# A nanobody against a fungal ABM domain

Target, an ABM domain-containing protein from Ceratobasidiaceae: MSNRYIVYITLTPKSSELLEDVRQVMLNTREMFLGLQGSISHDVGVTDGKVHVIETYESAADAERFEKIPEHDEMIQKLLPIVTPDIAVVKLSTVGASR

Starting nanobody: QVQLVESGGGLVQPGGSLRLSCVASGFGDDWLMMNWFRQAPGKEREFVAGVYGRGGIGYYADSVKGRFTVSRDDAKNTVYLQMNSLKPEDTGVYYCKRNDENGGGSLWGQGTQVTVSS

Backbone model:
Amino acid sequence: MSNRYIVYITLTPKSSELLEDVRQVMLNTREMFLGLQGSISHDVGVTDGKVHVIETYESAADAERFEKIPEHDEMIQKLLPIVTPDIAVVKLSTVGASR
Amino acid sequence: QVQLVESGGGLVQPGGSLRLSCVASGFGDDWLMMNWFRQAPGKEREFVAGVYGRGGIGYYADSVKGRFTVSRDDAKNTVYLQMNSLKPEDTGVYYCKRNDENGGGSLWGQGTQVTVSS
């Protein structure tokens, strides 16, 4: 199996009252994400008052392509009013495919 | 070695303009977010403005909206902060900030001083 490419995002709501709104933006994005060529999975979780999103792609080029489409900009515009501006992003390639 | 270097600060009169630069060295041009913060004497650092994505989506603190504009030049790995209609309360050290790509931590520049006084 080929190596995969992961983009891990941590979103901090501007207040605790906005946590559910942030989670819903990411959940509402999932259907669009899973329709993209080269998307594998889109996992959303909550811990410590933050929303964590794991995007798994077949390749880095697939992730780069998603970052360039208008739907991505639309998602970001929905997030910026409700999250702090220190959005954390970690990008990595897996070492040896597990599946 | 990865670095952020701010420049373009100076002394200006109220109503004046300055353009700050933040040059990212040691990175590729594949970075998604760069934020500007400022720190006035005796205060905490506060968010000013940022730019997101290759499309250069700008977002701003309410106190600077309409007066400041962010932009990016990917060929130069540089983010700009155009500051117009400057006020004395804009005085401070301006920092650019980026999250570390592999650690989720923060990378800050050393800052550039902006002083607005008559």
């Amino acid at each position: 199996m080929s190596n995969r490419y992961i983009v891990y995002i941590t979103l901090t709501p501007k207040s605790s009252e906005l946590l559910e709104d942030v989670r819903q933006v990411m959940l509402n994005t999932r259907e669009m994400f899973l329709g993209l060529q080269g998307s594998i999975s889109h996992d959303v979780g909550v811990t410590d008052g933050k929303v964590h999103v794991i995007e798994t792609y077949e390749s880095a080029a697939d992730a780069e392509r998603f970052e360039k489409i208008p739907e991505h900009d639309e998602m970001i515009q929905k997030l910026l009013p409700i999250v702090t501006p220190d959005i954390a992003v970690v990008k990595l390639s897996t070492v040896g495919a597990s599946r | 070695q990865v670095q952020l270097v701010e420049s373009g600060g100076g002394l200006v009169q109220p109503g004046g303009s300055l353009r700050l630069s933040c040059v990212a060295s040691g990175f590729g041009d594949d970075w998604l977010m760069m934020n500007w913060f400022r720190q006035a004497p005796g205060k905490e650092r506060e968010f000013v403005a940022g730019v997101y994505g290759r499309g250069g989506i700008g977002y701003y603190a309410d106190s600077v909206k309409g007066r400041f504009t962010v932009s990016r030049d990917d060929a130069k790995n540089t983010v700009y902060l155009q500051m117009n209609s400057l006020k004395p309360e804009d005085t401070g050290v301006y920092y650019c900030k980026r999250n570390d790509e592999n650690g989720g931590g923060s990378l800050w520049g050393q800052g550039t001083q902006v002083t607005v006084s008559s």

The site spanned a helical face of the target (E67 to L80), a loop (P85 to I87) and the following strand (A88 to K91). Initially, the binder's CDR2 lay along the helical face, its M33 and framework F47 met the loop, and its N35 and N99 hydrogen-bonded to the loop's backbone.

Residues are numbered sequentially along each chain, without antibody conventions. All structures and binding changes came from computation, not experiment. Each variant was built on and compared with the incumbent, the best design so far.

## 1. Y59I, N99K and N102W

This variant was predicted to bind worse. Binder Y59 had rested against target L80, N99 had bonded to the target's I87 backbone, and N102 had grazed target V90 and K91. The variant could not be placed reliably, and no single replacement could be blamed.

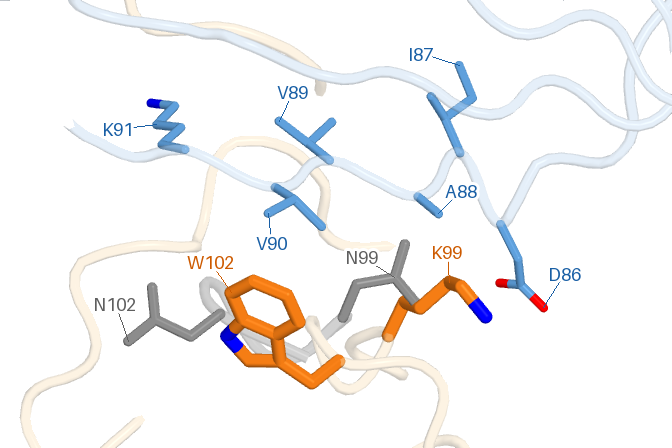
N99K and N102W near target D86 to K91, with old side chains gray, new ones orange and target residues blue. Dashes in these pictures mark polar contacts in a single prediction; some don't hold up in repeat predictions, and the text doesn't count them.

## 2. Y52N

Asparagine at this CDR2 position was predicted to bind worse. The tyrosine had lain against target H72 and I76, a surface that a short amide probably could not cover. The variant's placement was uncertain.

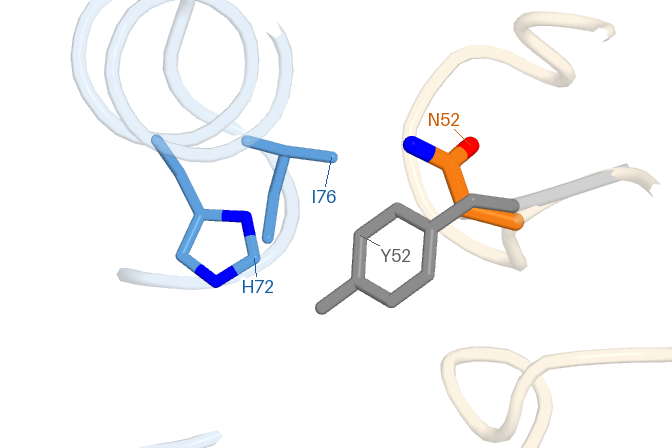
Y52N, overlaid on the incumbent's pose, with target H72 and I76.

## 3. Y52H

Histidine, too, was predicted to bind worse, with no dependable binding geometry. A smaller, more polar ring apparently could not stand in for tyrosine against target H72 and I76.

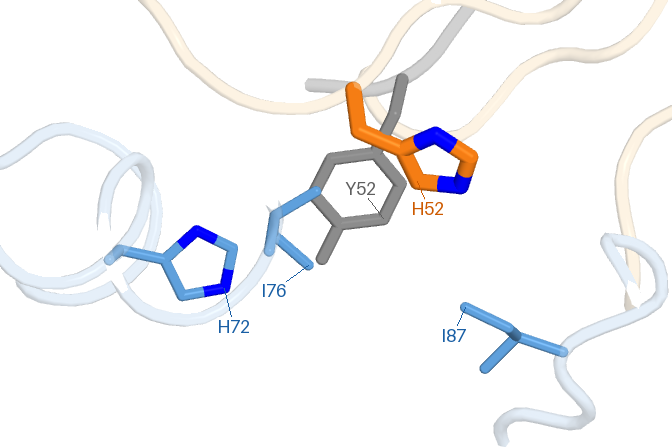
Y52H with target H72, I76 and I87.

## 4. G104V

Predicted binding worsened with valine in CDR3, and the pose became uncertain. The glycine had made no lasting target contact, so contacts did not explain the loss. A branched side chain may have constrained the loop.

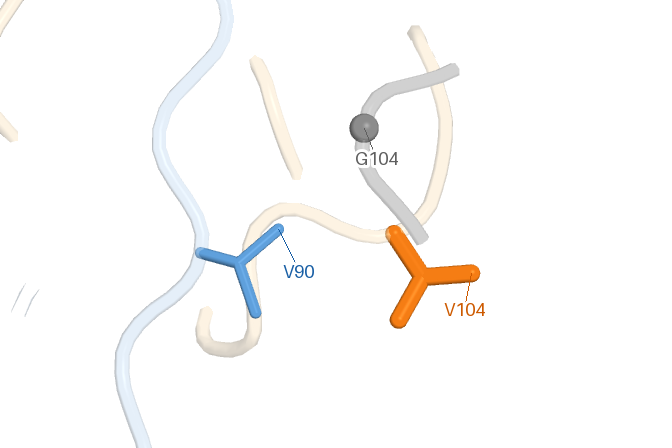
G104V with target V90.

## 5. R54Y

This CDR2 replacement was predicted to bind far better and gave a new incumbent. Both side chains leaned on target K68, but tyrosine plausibly offered the lysine an aromatic face without a competing positive charge. Nearby, binder Y52 left target H72 for L80 and P85 and hydrogen-bonded to the P85 backbone. Part of the gain may have come from that reseating.

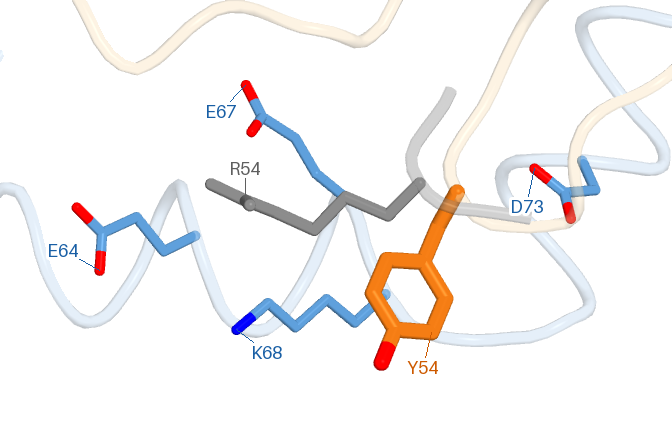
R54Y with target E64, E67, K68 and D73.

## 6. M33F

With phenylalanine in CDR1, the design was predicted to bind worse. The ring kept methionine's contact with target I87, but the pose shifted. Binder Y52 traded its hold on target L80 and P85 for a hydrogen bond to H72, while binder N99 gained contacts with P85 and D86. The cost seemed to lie in this rearrangement.

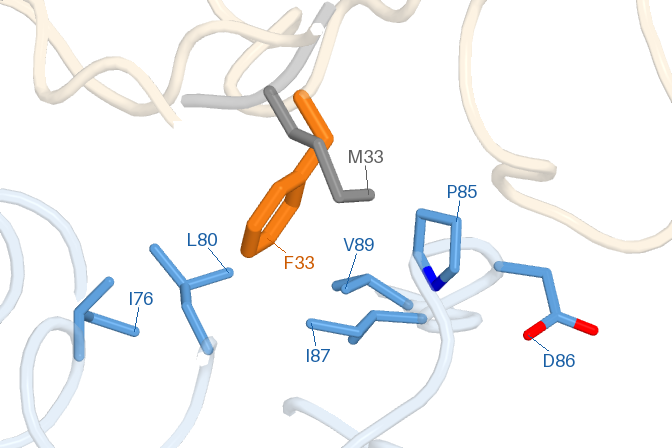
M33F with target I76, I87, V89 and neighbours.

## 7. Y52N

On the Y54 background, this replacement was predicted to bind far worse, and no reliable complex emerged. Tyrosine had been covering target L80 and P85 while bonding to the P85 backbone. Asparagine presumably lacked the reach for both jobs.

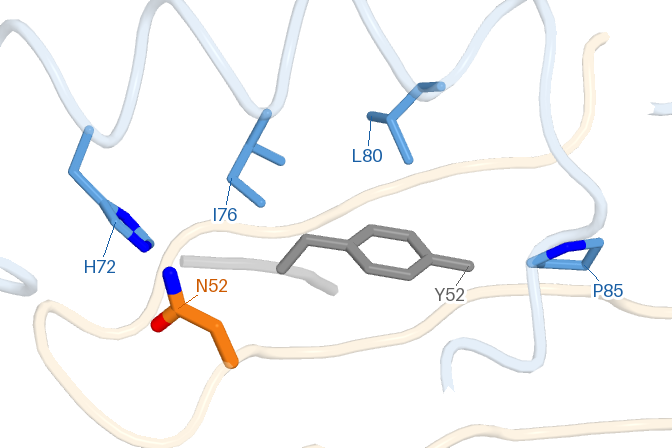
Y52N with target H72, I76, L80 and P85.

## 8. Y54P

The proline variant was predicted to bind far worse. It still touched target K68, and binder L32 gained V89, but binder Y52 returned to target H72, abandoning L80 and P85. Merely touching K68 thus seemed insufficient: the aromatic ring may also have helped position CDR2.

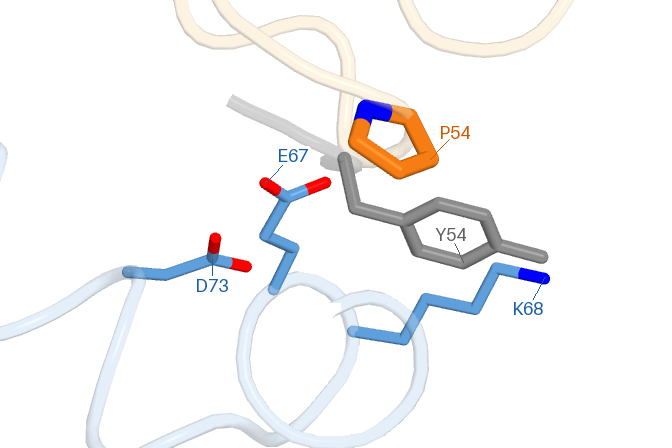
Y54P with target E67, K68 and D73.

## 9. Y54L, N99Y and G104H

Together these were predicted to bind far worse, leaving the pose unresolved. They removed the binder's ring beside target K68 and its amide bonded to target I87, and added bulk where glycine had made no stable contact. Their effects could not be separated.

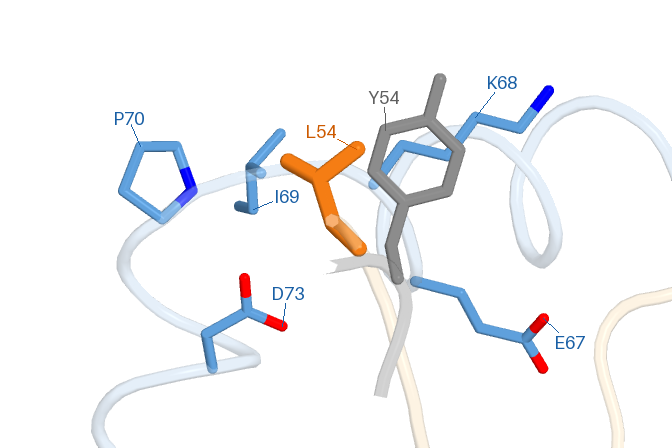
Y54L with target E67 to P70 and D73.

## 10. G55V

Valine here was predicted to bind far worse and gave no trustworthy pose. The backbone of this CDR2 glycine had hydrogen-bonded to target D73. Glycine permits close approaches and backbone angles that valine resists, which probably mattered for that bond.

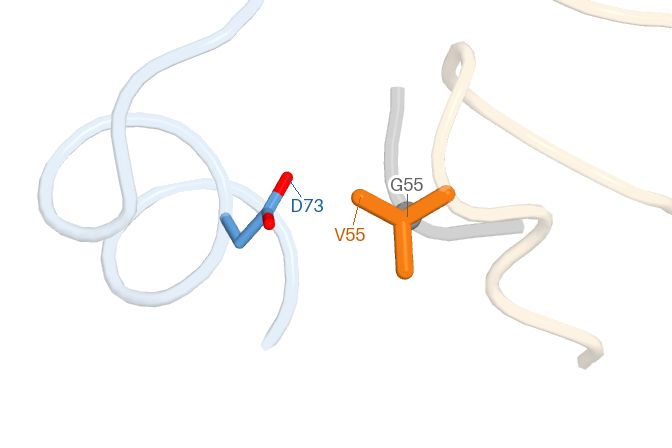
G55V with target D73.

## 11. E101Y

This CDR3 variant was predicted to bind better and became the incumbent. Glutamate had found no lasting partner, whereas tyrosine brushed target V89, and binder L32 picked up target H72. A ring may have suited the nonpolar valine better than a charge did, though the contact was light.

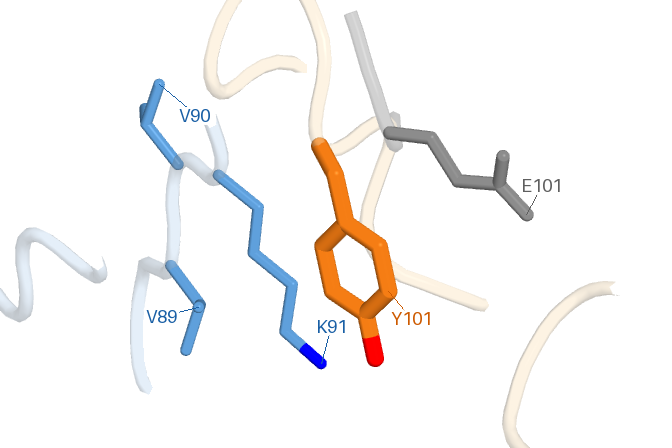
E101Y with target V89, V90 and K91.

## 12. G58P, N99Q and N102Q

The combination was predicted to bind better, and all three replacements were carried forward. Binder position 99 exchanged its hydrogen bond to the target's I87 backbone for packing against A88. Position 102 still only skimmed target K91, and position 58 made no stable contact, though proline may have stiffened CDR2. Binder Y59 gained a hydrogen bond to the target's L80 backbone, and L32 lost H72. No one replacement could be credited.

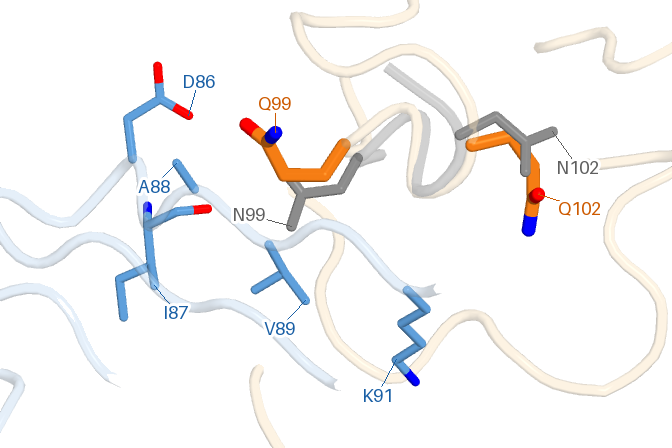
N99Q and N102Q with target D86 to V89 and K91.

## 13. G53R

Arginine in this CDR2 position was predicted to bind far worse, with an unreliable pose. The glycine had lightly touched target D73 and I76. Although the aspartate offered an opposite charge, there was probably too little room for a long side chain.

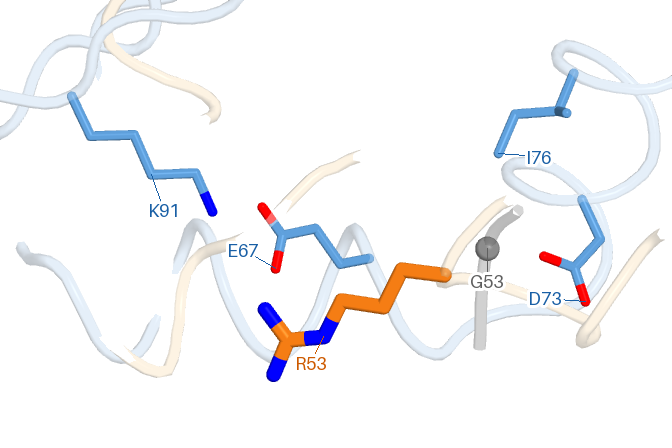
G53R, overlaid on the incumbent's pose, with target E67, D73, I76 and K91.

## 14. M33F

This time phenylalanine was predicted to bind about as well as methionine, which was retained. It kept the contacts with target I87 and V89 and added I76. Binder Y52 was undisturbed, perhaps explaining why the earlier penalty did not recur.

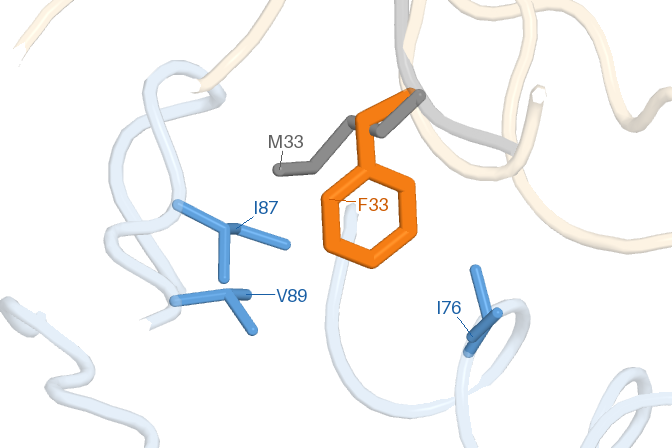
M33F with target I76, I87 and V89.

## 15. Y54D

Aspartate was predicted to bind far worse, and the complex became ill-defined. Binder Y54 had lain against target K68, its backbone bonded to D73. A carboxylate might have paired with the lysine, but it lacked the ring's surface and may have been repelled by target E67 and D73.

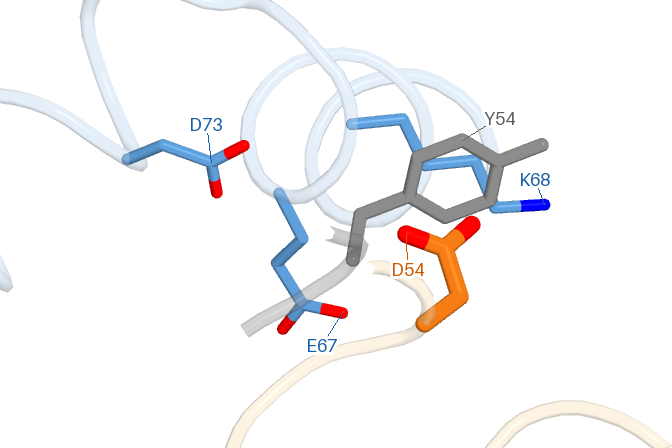
Y54D with target E67, K68 and D73.

## 16. G103L

Predicted binding was essentially unchanged, and the incumbent stayed. Neither glycine nor leucine at this CDR3 position engaged the target steadily, so the added nonpolar surface apparently went unused.

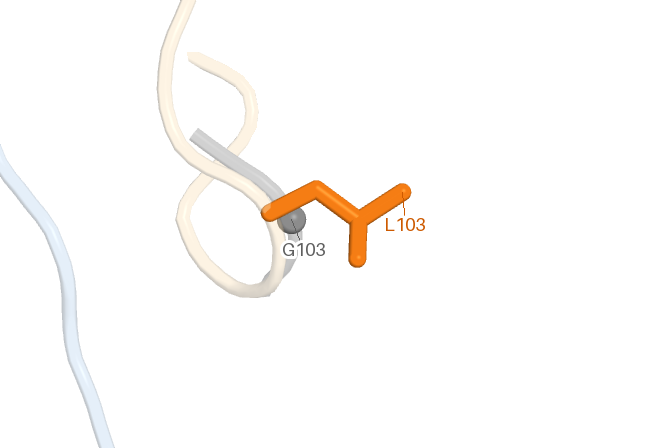
G103L, with no target residue near enough to draw.

## 17. G53K, Q99N and Q102D

This variant was predicted to bind far worse. Binder N99 hydrogen-bonded to target D86 and the I87 backbone instead of resting on A88, and D102 still just grazed target K91. Binder K53 lost glycine's light contacts, and G55 lost its bond to target D73. Binder Y52 moved toward target E67 and H72, giving up L80 and its P85 hydrogen bond. The disruption of CDR2, together with the G53R result, cast suspicion on the lysine without isolating it.

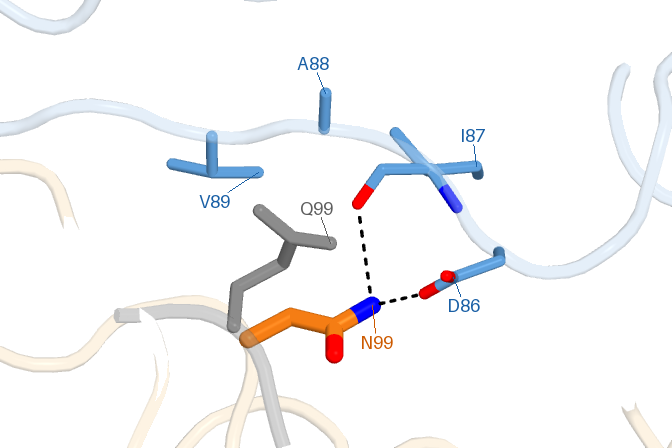
Q99N with target D86 to V89.

## 18. L32F, Y101N and G104S

These replacements were predicted to bind about as well as the incumbent and were not kept. Binder F32 lost target E67, which binder W31 took up, and S104 lost a faint contact with target V90. Binder N101 gave up tyrosine's packing against target V89 and K91 but kept the backbone-to-backbone hydrogen bond with K91. Elsewhere, target I87 passed from binder M33 to Y52, and Q99 left target A88. Gains and losses may have cancelled.

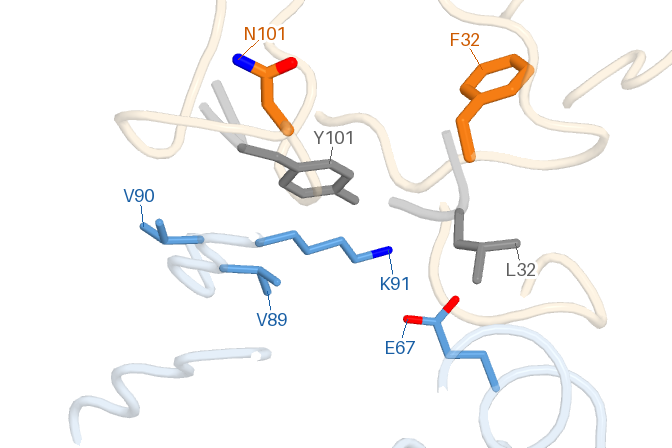
Y101N and L32F with target E67 and V89 to K91.

## What the target wants from a binder

The best design came from variant 12. It carried R54Y, G58P, N99Q, E101Y and N102Q and was predicted to bind far better than the start, with a confidently modelled interface.

Final sequence: QVQLVESGGGLVQPGGSLRLSCVASGFGDDWLMMNWFRQAPGKEREFVAGVYGYGGIPYYADSVKGRFTVSRDDAKNTVYLQMNSLKPEDTGVYYCKRQDYQGGGSLWGQGTQVTVSS

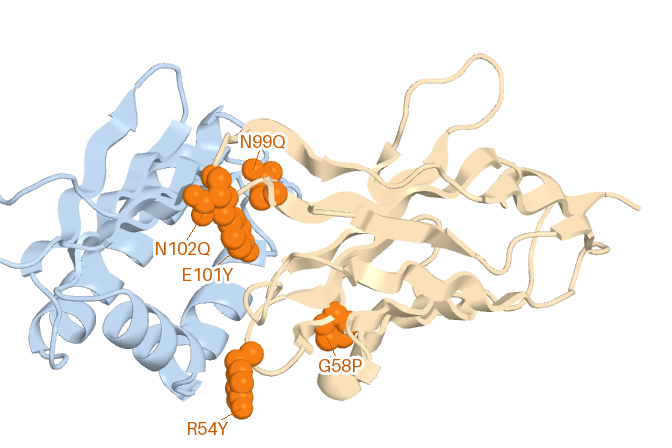
The final complex, target pale blue and binder pale orange, with side chains that differ from the start as orange spheres.

The predictions favored two tyrosines in the binder's CDR2: Y54 against target K68, and Y52 covering target I76, L80 and P85 while bonding to the P85 backbone. They favored glycines at binder positions 53 and 55, with the backbone of 54 and 55 bonded to target D73.

Along the target's loop and strand, the preferred model placed nonpolar M33 on I87 and V89, Q99 on A88, and Y101 on V89 and K91, although that ring was dispensable in one combination. Salt bridges joined binder D30 to target K91 and binder K97 to target D86, but neither was tested by replacement.

The predictions argued against smaller polar residues at binder position 52, charge or proline at 54, and bulk at 53 or 55. In CDR3, valine at 104 was unfavorable and leucine at 103 added nothing. New contacts elsewhere did not rescue any variant in which Y52 lost its hold on target L80 and the P85 backbone.